# A minibinder against a VapC toxin, mutation by mutation

The surface our binder covers is a patch of helices and adjoining loops, where nonpolar side chains mix with serines and charged residues. It belongs to a VapC family toxin from a type II toxin-antitoxin system of the Rhizobium/Agrobacterium group.

Target sequence: MEDVGRIYIDTNIFIAGFETRSDLAERIAMLFSSALIQTPPRFVTSELTLAELLVRPYRNHDAVLIDLYYSLISSSPWLEVWSVTREVLSAAASRRAGDSSRKLPDAVHIATAGLAGCSHLLSADKGIGPAQGESLPFSRLQPDRQTIEKLIESLGR

Starting binder, 71 residues: MTKAERIRESFRTLPKSERDQRALQVLLIHRGKNPALLIDVFEAVDLDDFSPEVKAKIERALADARRRAAQ

The two are predicted to dock like this:
Amino acid sequence: MEDVGRIYIDTNIFIAGFETRSDLAERIAMLFSSALIQTPPRFVTSELTLAELLVRPYRNHDAVLIDLYYSLISSSPWLEVWSVTREVLSAAASRRAGDSSRKLPDAVHIATAGLAGCSHLLSADKGIGPAQGESLPFSRLQPDRQTIEKLIESLGR
Amino acid sequence: MTKAERIRESFRTLPKSERDQRALQVLLIHRGKNPALLIDVFEAVDLDDFSPEVKAKIERALADARRRAAQ
Repeated sequence: MEDVGRIYIDTNIFIAGFETRSDLAERIAMLFSSALIQTPPRFVTSELTLAELLVRPYRNHDAVLIDLYYSLISSSPWLEVWSVTREVLSAAASRRAGDSSRKLPDAVHIATAGLAGCSHLLSADKGIGPAQGESLPFSRLQPDRQTIEKLIESLGR
Repeated sequence: MTKAERIRESFRTLPKSERDQRALQVLLIHRGKNPALLIDVFEAVDLDDFSPEVKAKIERALADARRRAAQ
């Protein structure tokens, strides 16, 4: 994993890191804290991610978590948050035209990662990254402990 | 209760294994945005209550926050 550039972070990674209490959640937080501040930031996500993250806290009336996610999902020295622009939407639609099984939110994440020039996409969702026979400009990573540790080591150098 | 006091109280009420996670989350949310808050939170905490790896991250974040606050 020596060719790690920018990493796109899917919604389920933030959920795992901020809505659970586990060793994995701590390592996810350590991962995000390990990258040197750089321009553009090492980590990328989408404003769509904020929308997806807010559903459960709104349903549960969890004002603390709502405030946390609004604060977390904003562009900062470590995280670039992309708007869902017409360019992103066009790229997402093109992806869905070529794969009728791909859901629109996943296509938006994939399109955003591609346009941002990410080398990797971190997600627990096996359906979001490169599928067999699909050519994507990035590799999908699973958020298992070994993968997270390798990323921490690679980024903290 | 102030925001800093609420955060410090959360450290005291969490098991040791979860305290590290919470500290990293606090750093992540406020890194580069709220240097005064980070200083307020962590200057009143015994950093040896965290794992060495997390303590190192807190110390680096505090040094950075103090530099920004001094400008």

The binder's helix 2 lies across the target's F18, A29, M30 and F32. The loop after it reaches the target's I37, S71 and S74, while helix 4 meets the target's R27 and M30. All structures and binding effects here are computed, and none has been tested by experiment. Each round mutates the best design so far and is compared with it.

## Round 1: Q to E at position 21

With Q to E at position 21, the predicted bond with the target is weaker than in the starting design. In helix 2, the glutamine hydrogen-bonds to the backbone of the target's G17 and T20. Glutamate, which lacks the amide donor, instead forms a salt bridge with the target's R21. The binder shifts and its L24 loses its nonpolar contacts, apparently a poor trade.

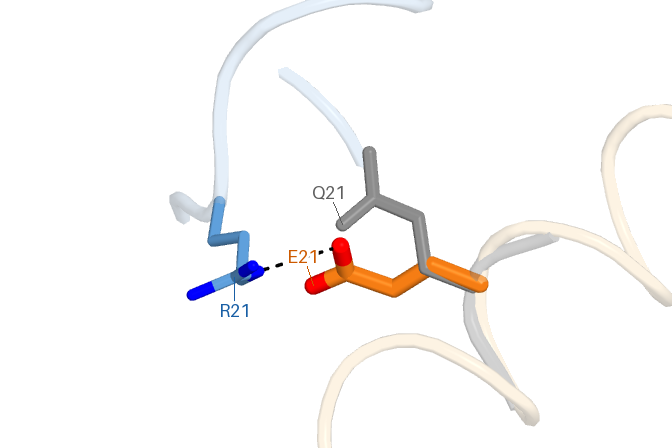
Q to E at position 21 near the target's R21, with the old binder laid onto the new pose (old side chain gray, new one orange, target residues blue). Only one of the repeated predictions is pictured each time, with dashes for its possible hydrogen bonds; some don't hold up in repeat predictions, and the text doesn't count them.

## Round 2: K to E at position 33

For K to E at position 33, the modeled result is a large loss in binding. This loop lysine hydrogen-bonds to the target's S74 and the backbone of S71. With glutamate, no reliable placement of the binder emerges. A negative charge may be unwelcome among these oxygen atoms.

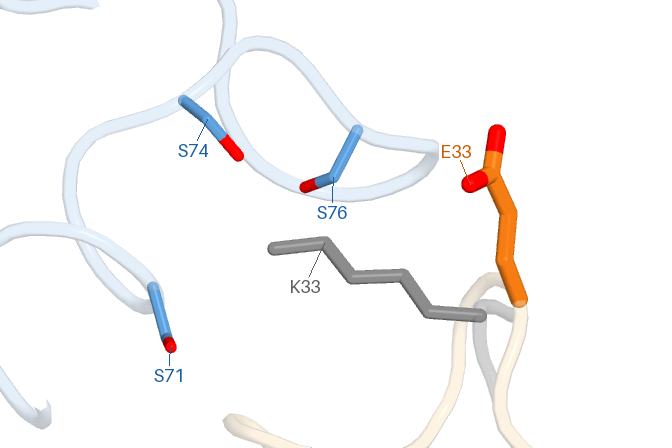
K to E at position 33, laid onto the earlier pose, with the target's S71, S74 and S76.

## Round 3: K to T at position 33

If the binder takes on K to T at position 33, its engagement will likely be preserved. Threonine makes no consistent contact, but the binder shifts, its K3 reaching the target's S71 and its R22 pairing with the target's D62. These contacts may compensate for the lysine's. The starting design stays in place.

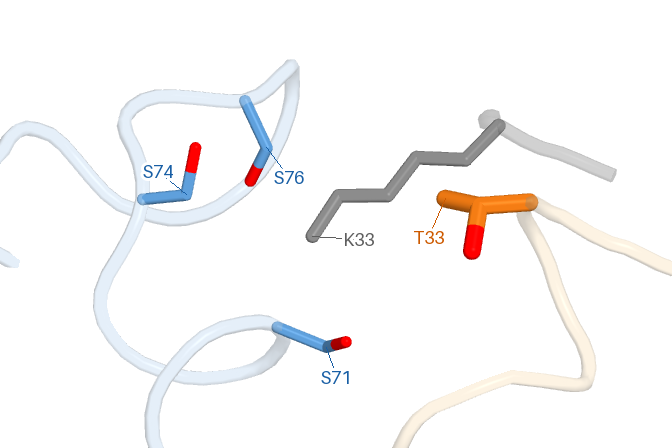
K to T at position 33, with the target's S71, S74 and S76.

## Round 4: L to F at position 14, Q to N at position 21

Together, L to F at position 14 and Q to N at position 21 render the binder less potent in the prediction. The loop leucine only grazes the target's R21, and the variant's pose is uncertain. Asparagine may be too short to reach the target's backbone as glutamine does, but we cannot separate the two mutations.

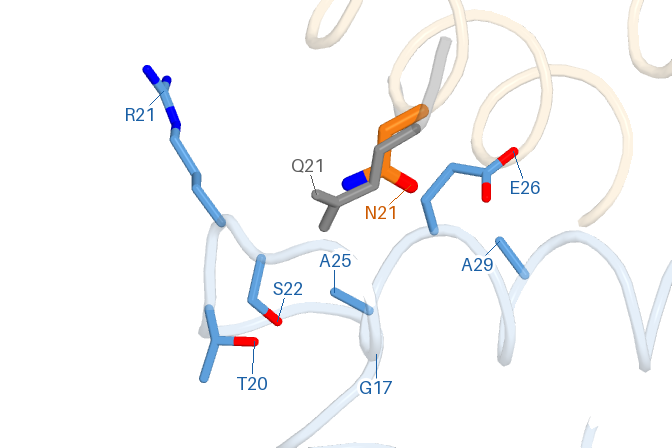
Q to N at position 21, with target residues including G17, T20, A25 and E26.

## Round 5: G to P at position 32

G to P at position 32 is expected to leave binding about as it is. The loop glycine hardly reaches the target's P77, whereas proline rests against both S76 and P77. However, the binder's K33 loses its bond to the target's S71, so gains and losses may cancel. We keep glycine.

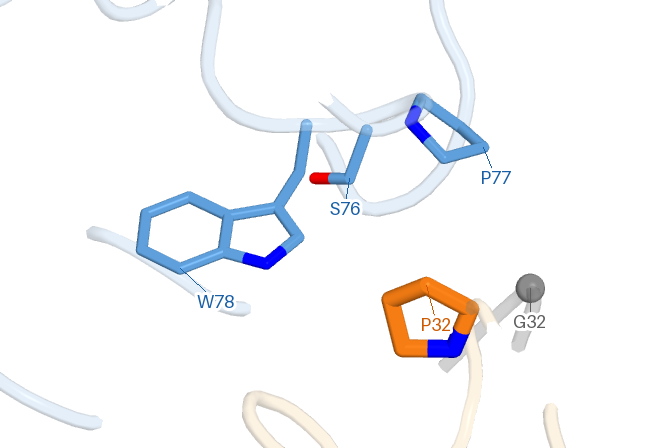
G to P at position 32, with the target's S76, P77 and W78.

## Round 6: K to Y at position 33

Swap in K to Y at position 33 and the binder ends up much weaker in the model. No dependable pose replaces the one in which lysine bonds to the target's S71 and S74. Since threonine is tolerated, losing those bonds cannot be the whole explanation; the rigid ring may be hard to accommodate.

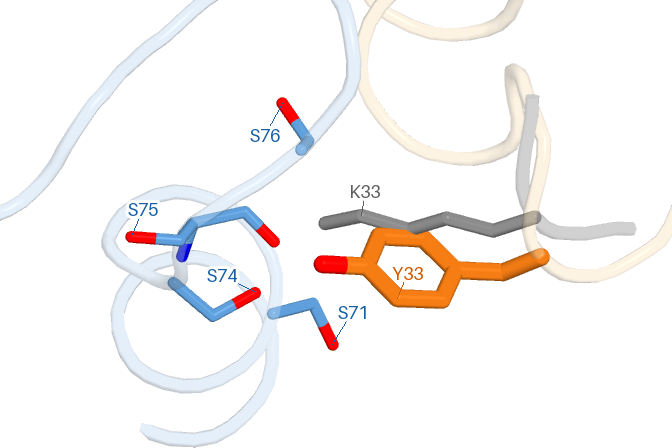
K to Y at position 33, laid onto the earlier pose, with the target's S71, S74, S75 and S76.

## Round 7: D to G at position 20, R to L at position 31

With D to G at position 20 and R to L at position 31, the predicted bond is far weaker. Originally, the aspartate just brushes the target's E26 and the loop arginine lies against the target's I37. The variant has no trustworthy pose. Glycine could loosen helix 2, and leucine removes arginine's reach and hydrogen-bond donors; either might be responsible.

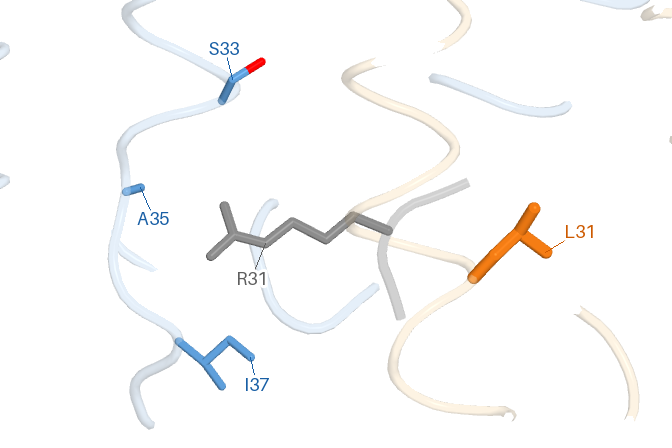
R to L at position 31, with the target's S33, A35 and I37.

## Round 8: L to A at position 28

For L to A at position 28, the computed result is a large gain in binding. This helix 2 leucine touches the target's F18, F32, L72 and W78. Alanine retains only the F32 contact and the backbone hydrogen bond to W78. Meanwhile, the binder's I29 gains the target's F18 and S71, and its K3 forms a salt bridge with the target's D67.

Leucine looks well suited to so nonpolar a site, but its bulk may keep the helix from settling. The alanine variant becomes the best design so far.

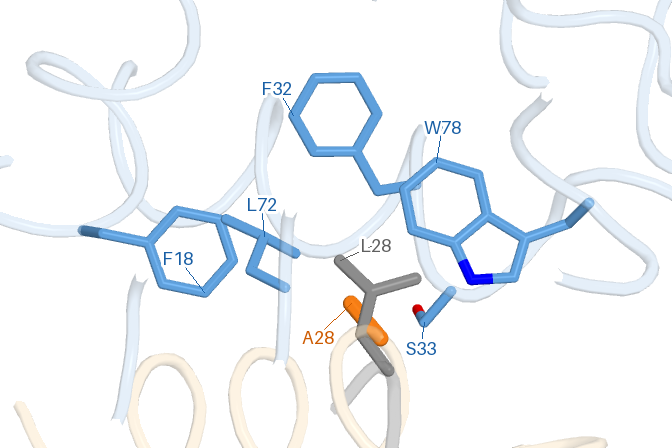
L to A at position 28, with the target's F18, F32, S33, L72 and W78.

## Round 9: Q to Y at position 21

If the binder takes on Q to Y at position 21, its engagement will likely hold steady. Tyrosine keeps the hydrogen bonds to the backbone of the target's G17 and T20, still touches A25 and E26, and adds A29. Set beside glutamate and asparagine, this suggests the position needs a donor with enough reach. Glutamine stays.

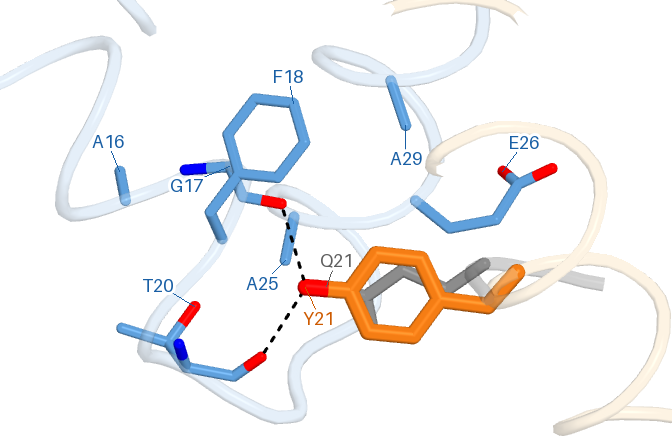
Q to Y at position 21, with target residues including G17, T20, A25, E26 and A29.

## Round 10: L to Y at position 24

L to Y at position 24 renders the binder less potent in the model. Tyrosine keeps leucine's contacts with the target's E26, A29 and M30 and adds S33. Yet the binder's E53 loses the target's R27 and M30, and its R31 loses a bond to the target's F32. The larger ring on helix 2 seems to displace its neighbors.

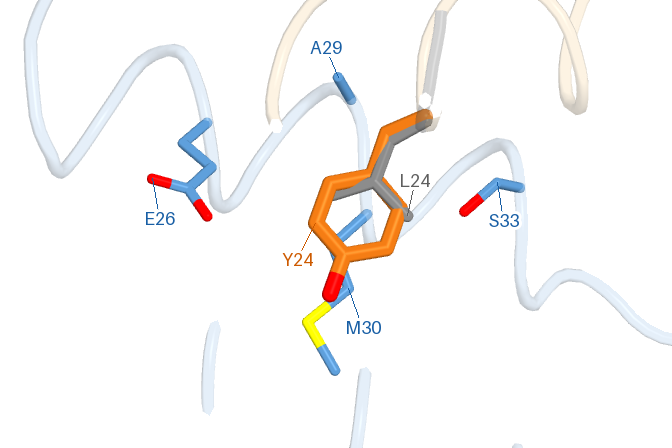
L to Y at position 24, with the target's E26, A29, M30 and S33.

## Round 11: E to K at position 18

E to K at position 18 is expected to weaken binding severely. This helix 2 glutamate lies along the target's R21 and forms a salt bridge with it. With lysine, the binder finds no convincing position, plausibly because a positive charge would now face the arginine.

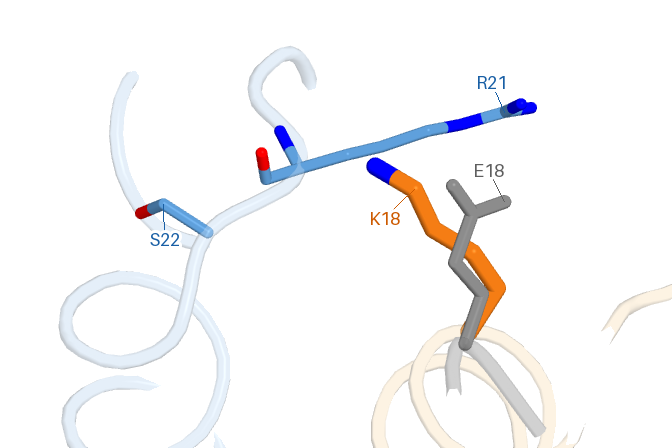
E to K at position 18, laid onto the earlier pose, with the target's R21 and S22.

## Round 12: E to A at position 18

Swap in E to A at position 18 and the binder ends up far weaker in the prediction, again without a reliable pose. Alanine brings no repulsion, but it removes both the charge and most of the side chain that meets the target's R21. Either could matter.

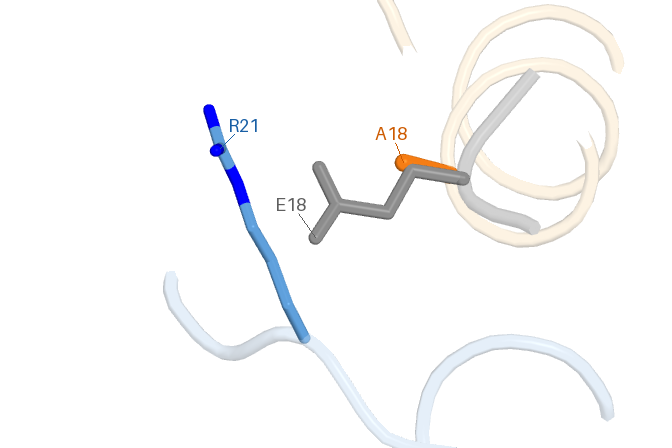
E to A at position 18, laid onto the earlier pose, with the target's R21.

## Round 13: E to Y at position 18

With E to Y at position 18, the predicted bond is about as strong as in the best design so far. The salt bridge disappears, but the ring still lies against the target's R21. Aromatic rings pair well with arginine, so this position appears to need a compatible partner for it, charged or not. We keep glutamate.

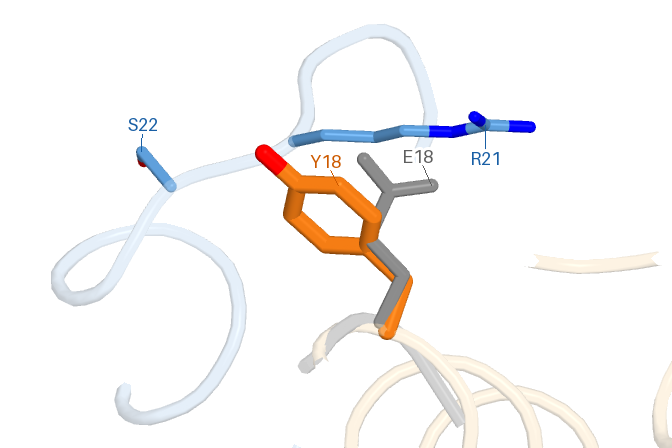
E to Y at position 18, with the target's R21 and S22.

## Round 14: I to L at position 29, K to I at position 57

For I to L at position 29 with K to I at position 57, the modeled result is a large gain in binding. In helix 2, leucine keeps the target's L68 and L72 but gives up F18 and S71. In helix 4, isoleucine still touches the target's M30 and S34, without lysine's hydrogen bond to S34. The binder's L27 now meets the target's S33, and its R60 bonds to the backbone of the target's S34 and G156.

Leucine favors helices and isoleucine suits a neighboring methionine, but neither mutation can be credited alone. Both are carried forward.

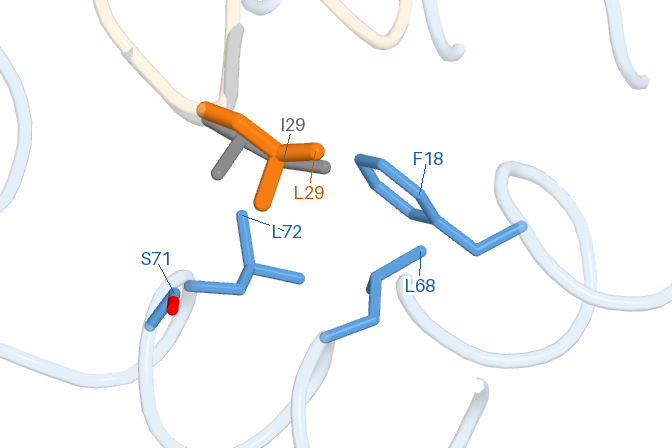
I to L at position 29, with the target's F18, L68, S71 and L72.

## Round 15: R to K at position 31

If the binder takes on R to K at position 31, its engagement will likely be impaired. By now, the arginine hydrogen-bonds to the backbone of the target's F32, S33 and A35 and touches I37 and W78. Lysine keeps those bonds but loses I37. The binder's I57 also leaves the target's S34, and its R60 loses its backbone bonds, suggesting that arginine helps seat helix 4.

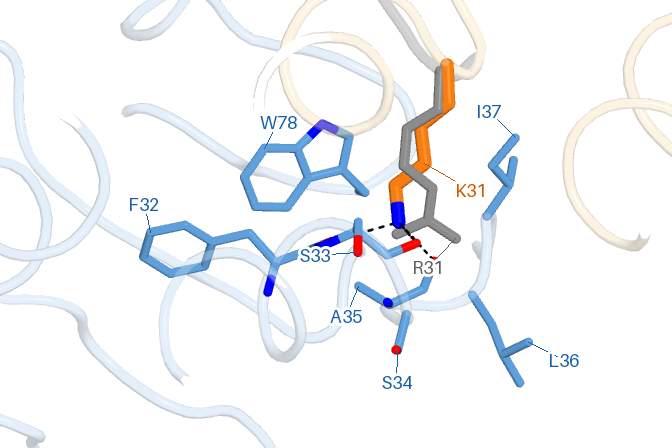
R to K at position 31, with the target's F32 through I37 and W78.

## Round 16: Q to Y at position 25, R to L at position 31

Q to Y at position 25 with R to L at position 31 renders the binder far less potent in the prediction, and its placement is unresolved. The helix 2 glutamine normally touches the target's F18 and bonds to the backbone of G17. Tyrosine may not fit there, and leucine cannot supply arginine's side-chain hydrogen bonds. Leucine 31 also features in round 7, but is never tested alone.

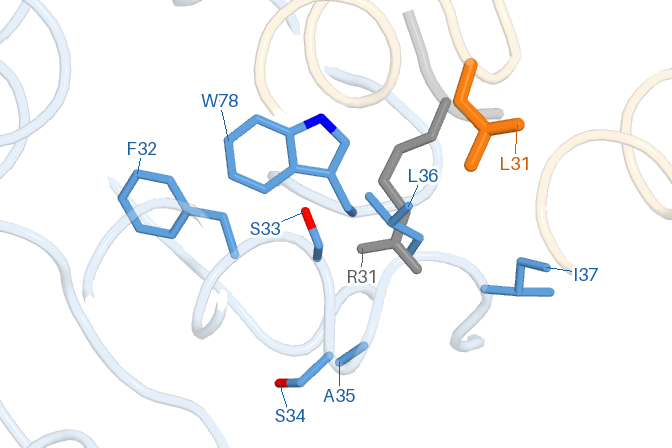
R to L at position 31, with the target's F32 through I37 and W78.

## Round 17: E to H at position 53

E to H at position 53 is expected to weaken binding greatly. From helix 4, glutamate forms a salt bridge with the target's R27 and touches M30. Histidine instead bonds to the target's S71, with the binder in a different pose. The charge pair probably helps set the binder's orientation.

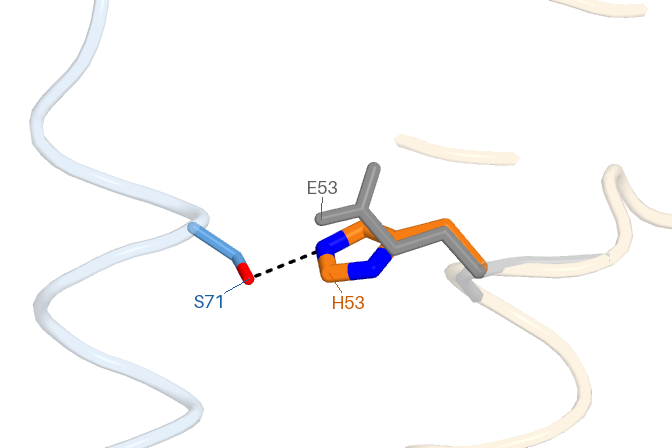
E to H at position 53, with the target's S71 and the old binder laid onto the new pose.

## Round 18: R to Q at position 31

Swap in R to Q at position 31 and the binder ends up weaker in the model. Glutamine retains only the target's W78 and the bond to the F32 backbone, perhaps because it is shorter and has fewer donors. As with lysine, the binder's I57 and R60 let go of the target's S34.

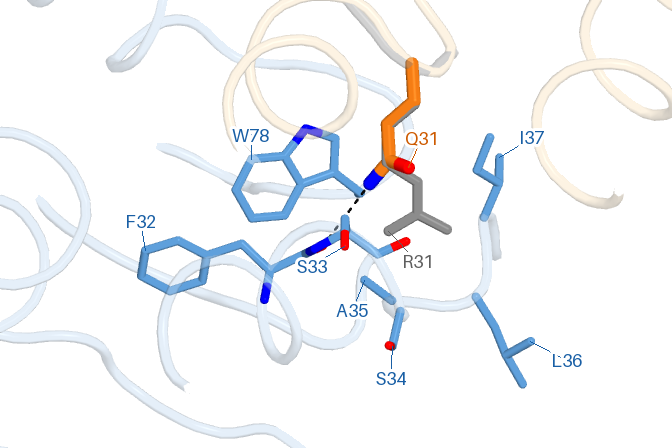
R to Q at position 31, with the target's F32 through I37 and W78.

## Round 19: R to N at position 31

With R to N at position 31, the predicted bond is weaker than in the best design so far. Asparagine reaches only the backbone of the target's S33, and the same helix 4 contacts disappear. Arginine's length and broad, charged tip together seem to suit this site best.

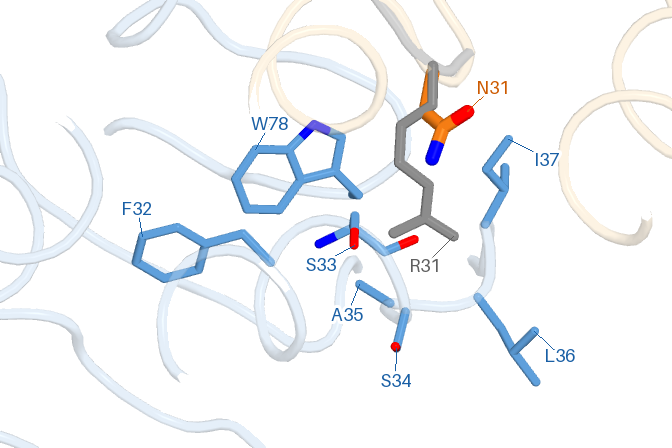
R to N at position 31, with the target's F32 through I37 and W78.

## The final design

The best design overall comes from round 14 and carries L to A at position 28, I to L at position 29 and K to I at position 57. It is predicted to bind far better than the start, with a confidently modeled interface.

Final sequence: MTKAERIRESFRTLPKSERDQRALQVLALHRGKNPALLIDVFEAVDLDDFSPEVKAIIERALADARRRAAQ

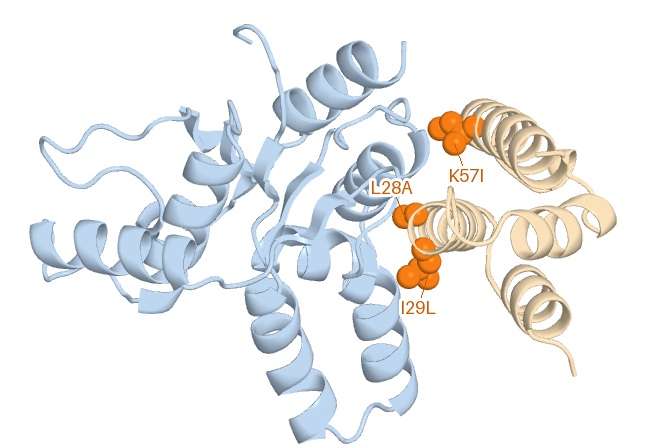
The whole final complex, with the target pale blue, the binder pale orange and the side chains that differ from the start as orange spheres.

## What this target wants from a binder

At the center, the predictions favor nonpolar side chains of modest size: leucine over tyrosine at binder position 24, and alanine over leucine at 28. They also favor the pairing of leucine at 29, against the target's L68 and L72, with isoleucine at 57, against its M30.

Around that center, they favor polar groups that reach the target's backbone: glutamine or tyrosine at binder position 21 and arginine at 31, with the binder's Q25 and R60 contributing similar bonds. The target's R21 is best met by glutamate or tyrosine at position 18, and its R27 by glutamate at 53. Position 33 accepts lysine or threonine.

The predictions argue against lysine or alanine at 18, glutamate at 21, glutamate or tyrosine at 33, histidine at 53, and shorter replacements for arginine at 31. Above all, they favor side chains that let their neighbors reach the target, even at the cost of contacts of their own.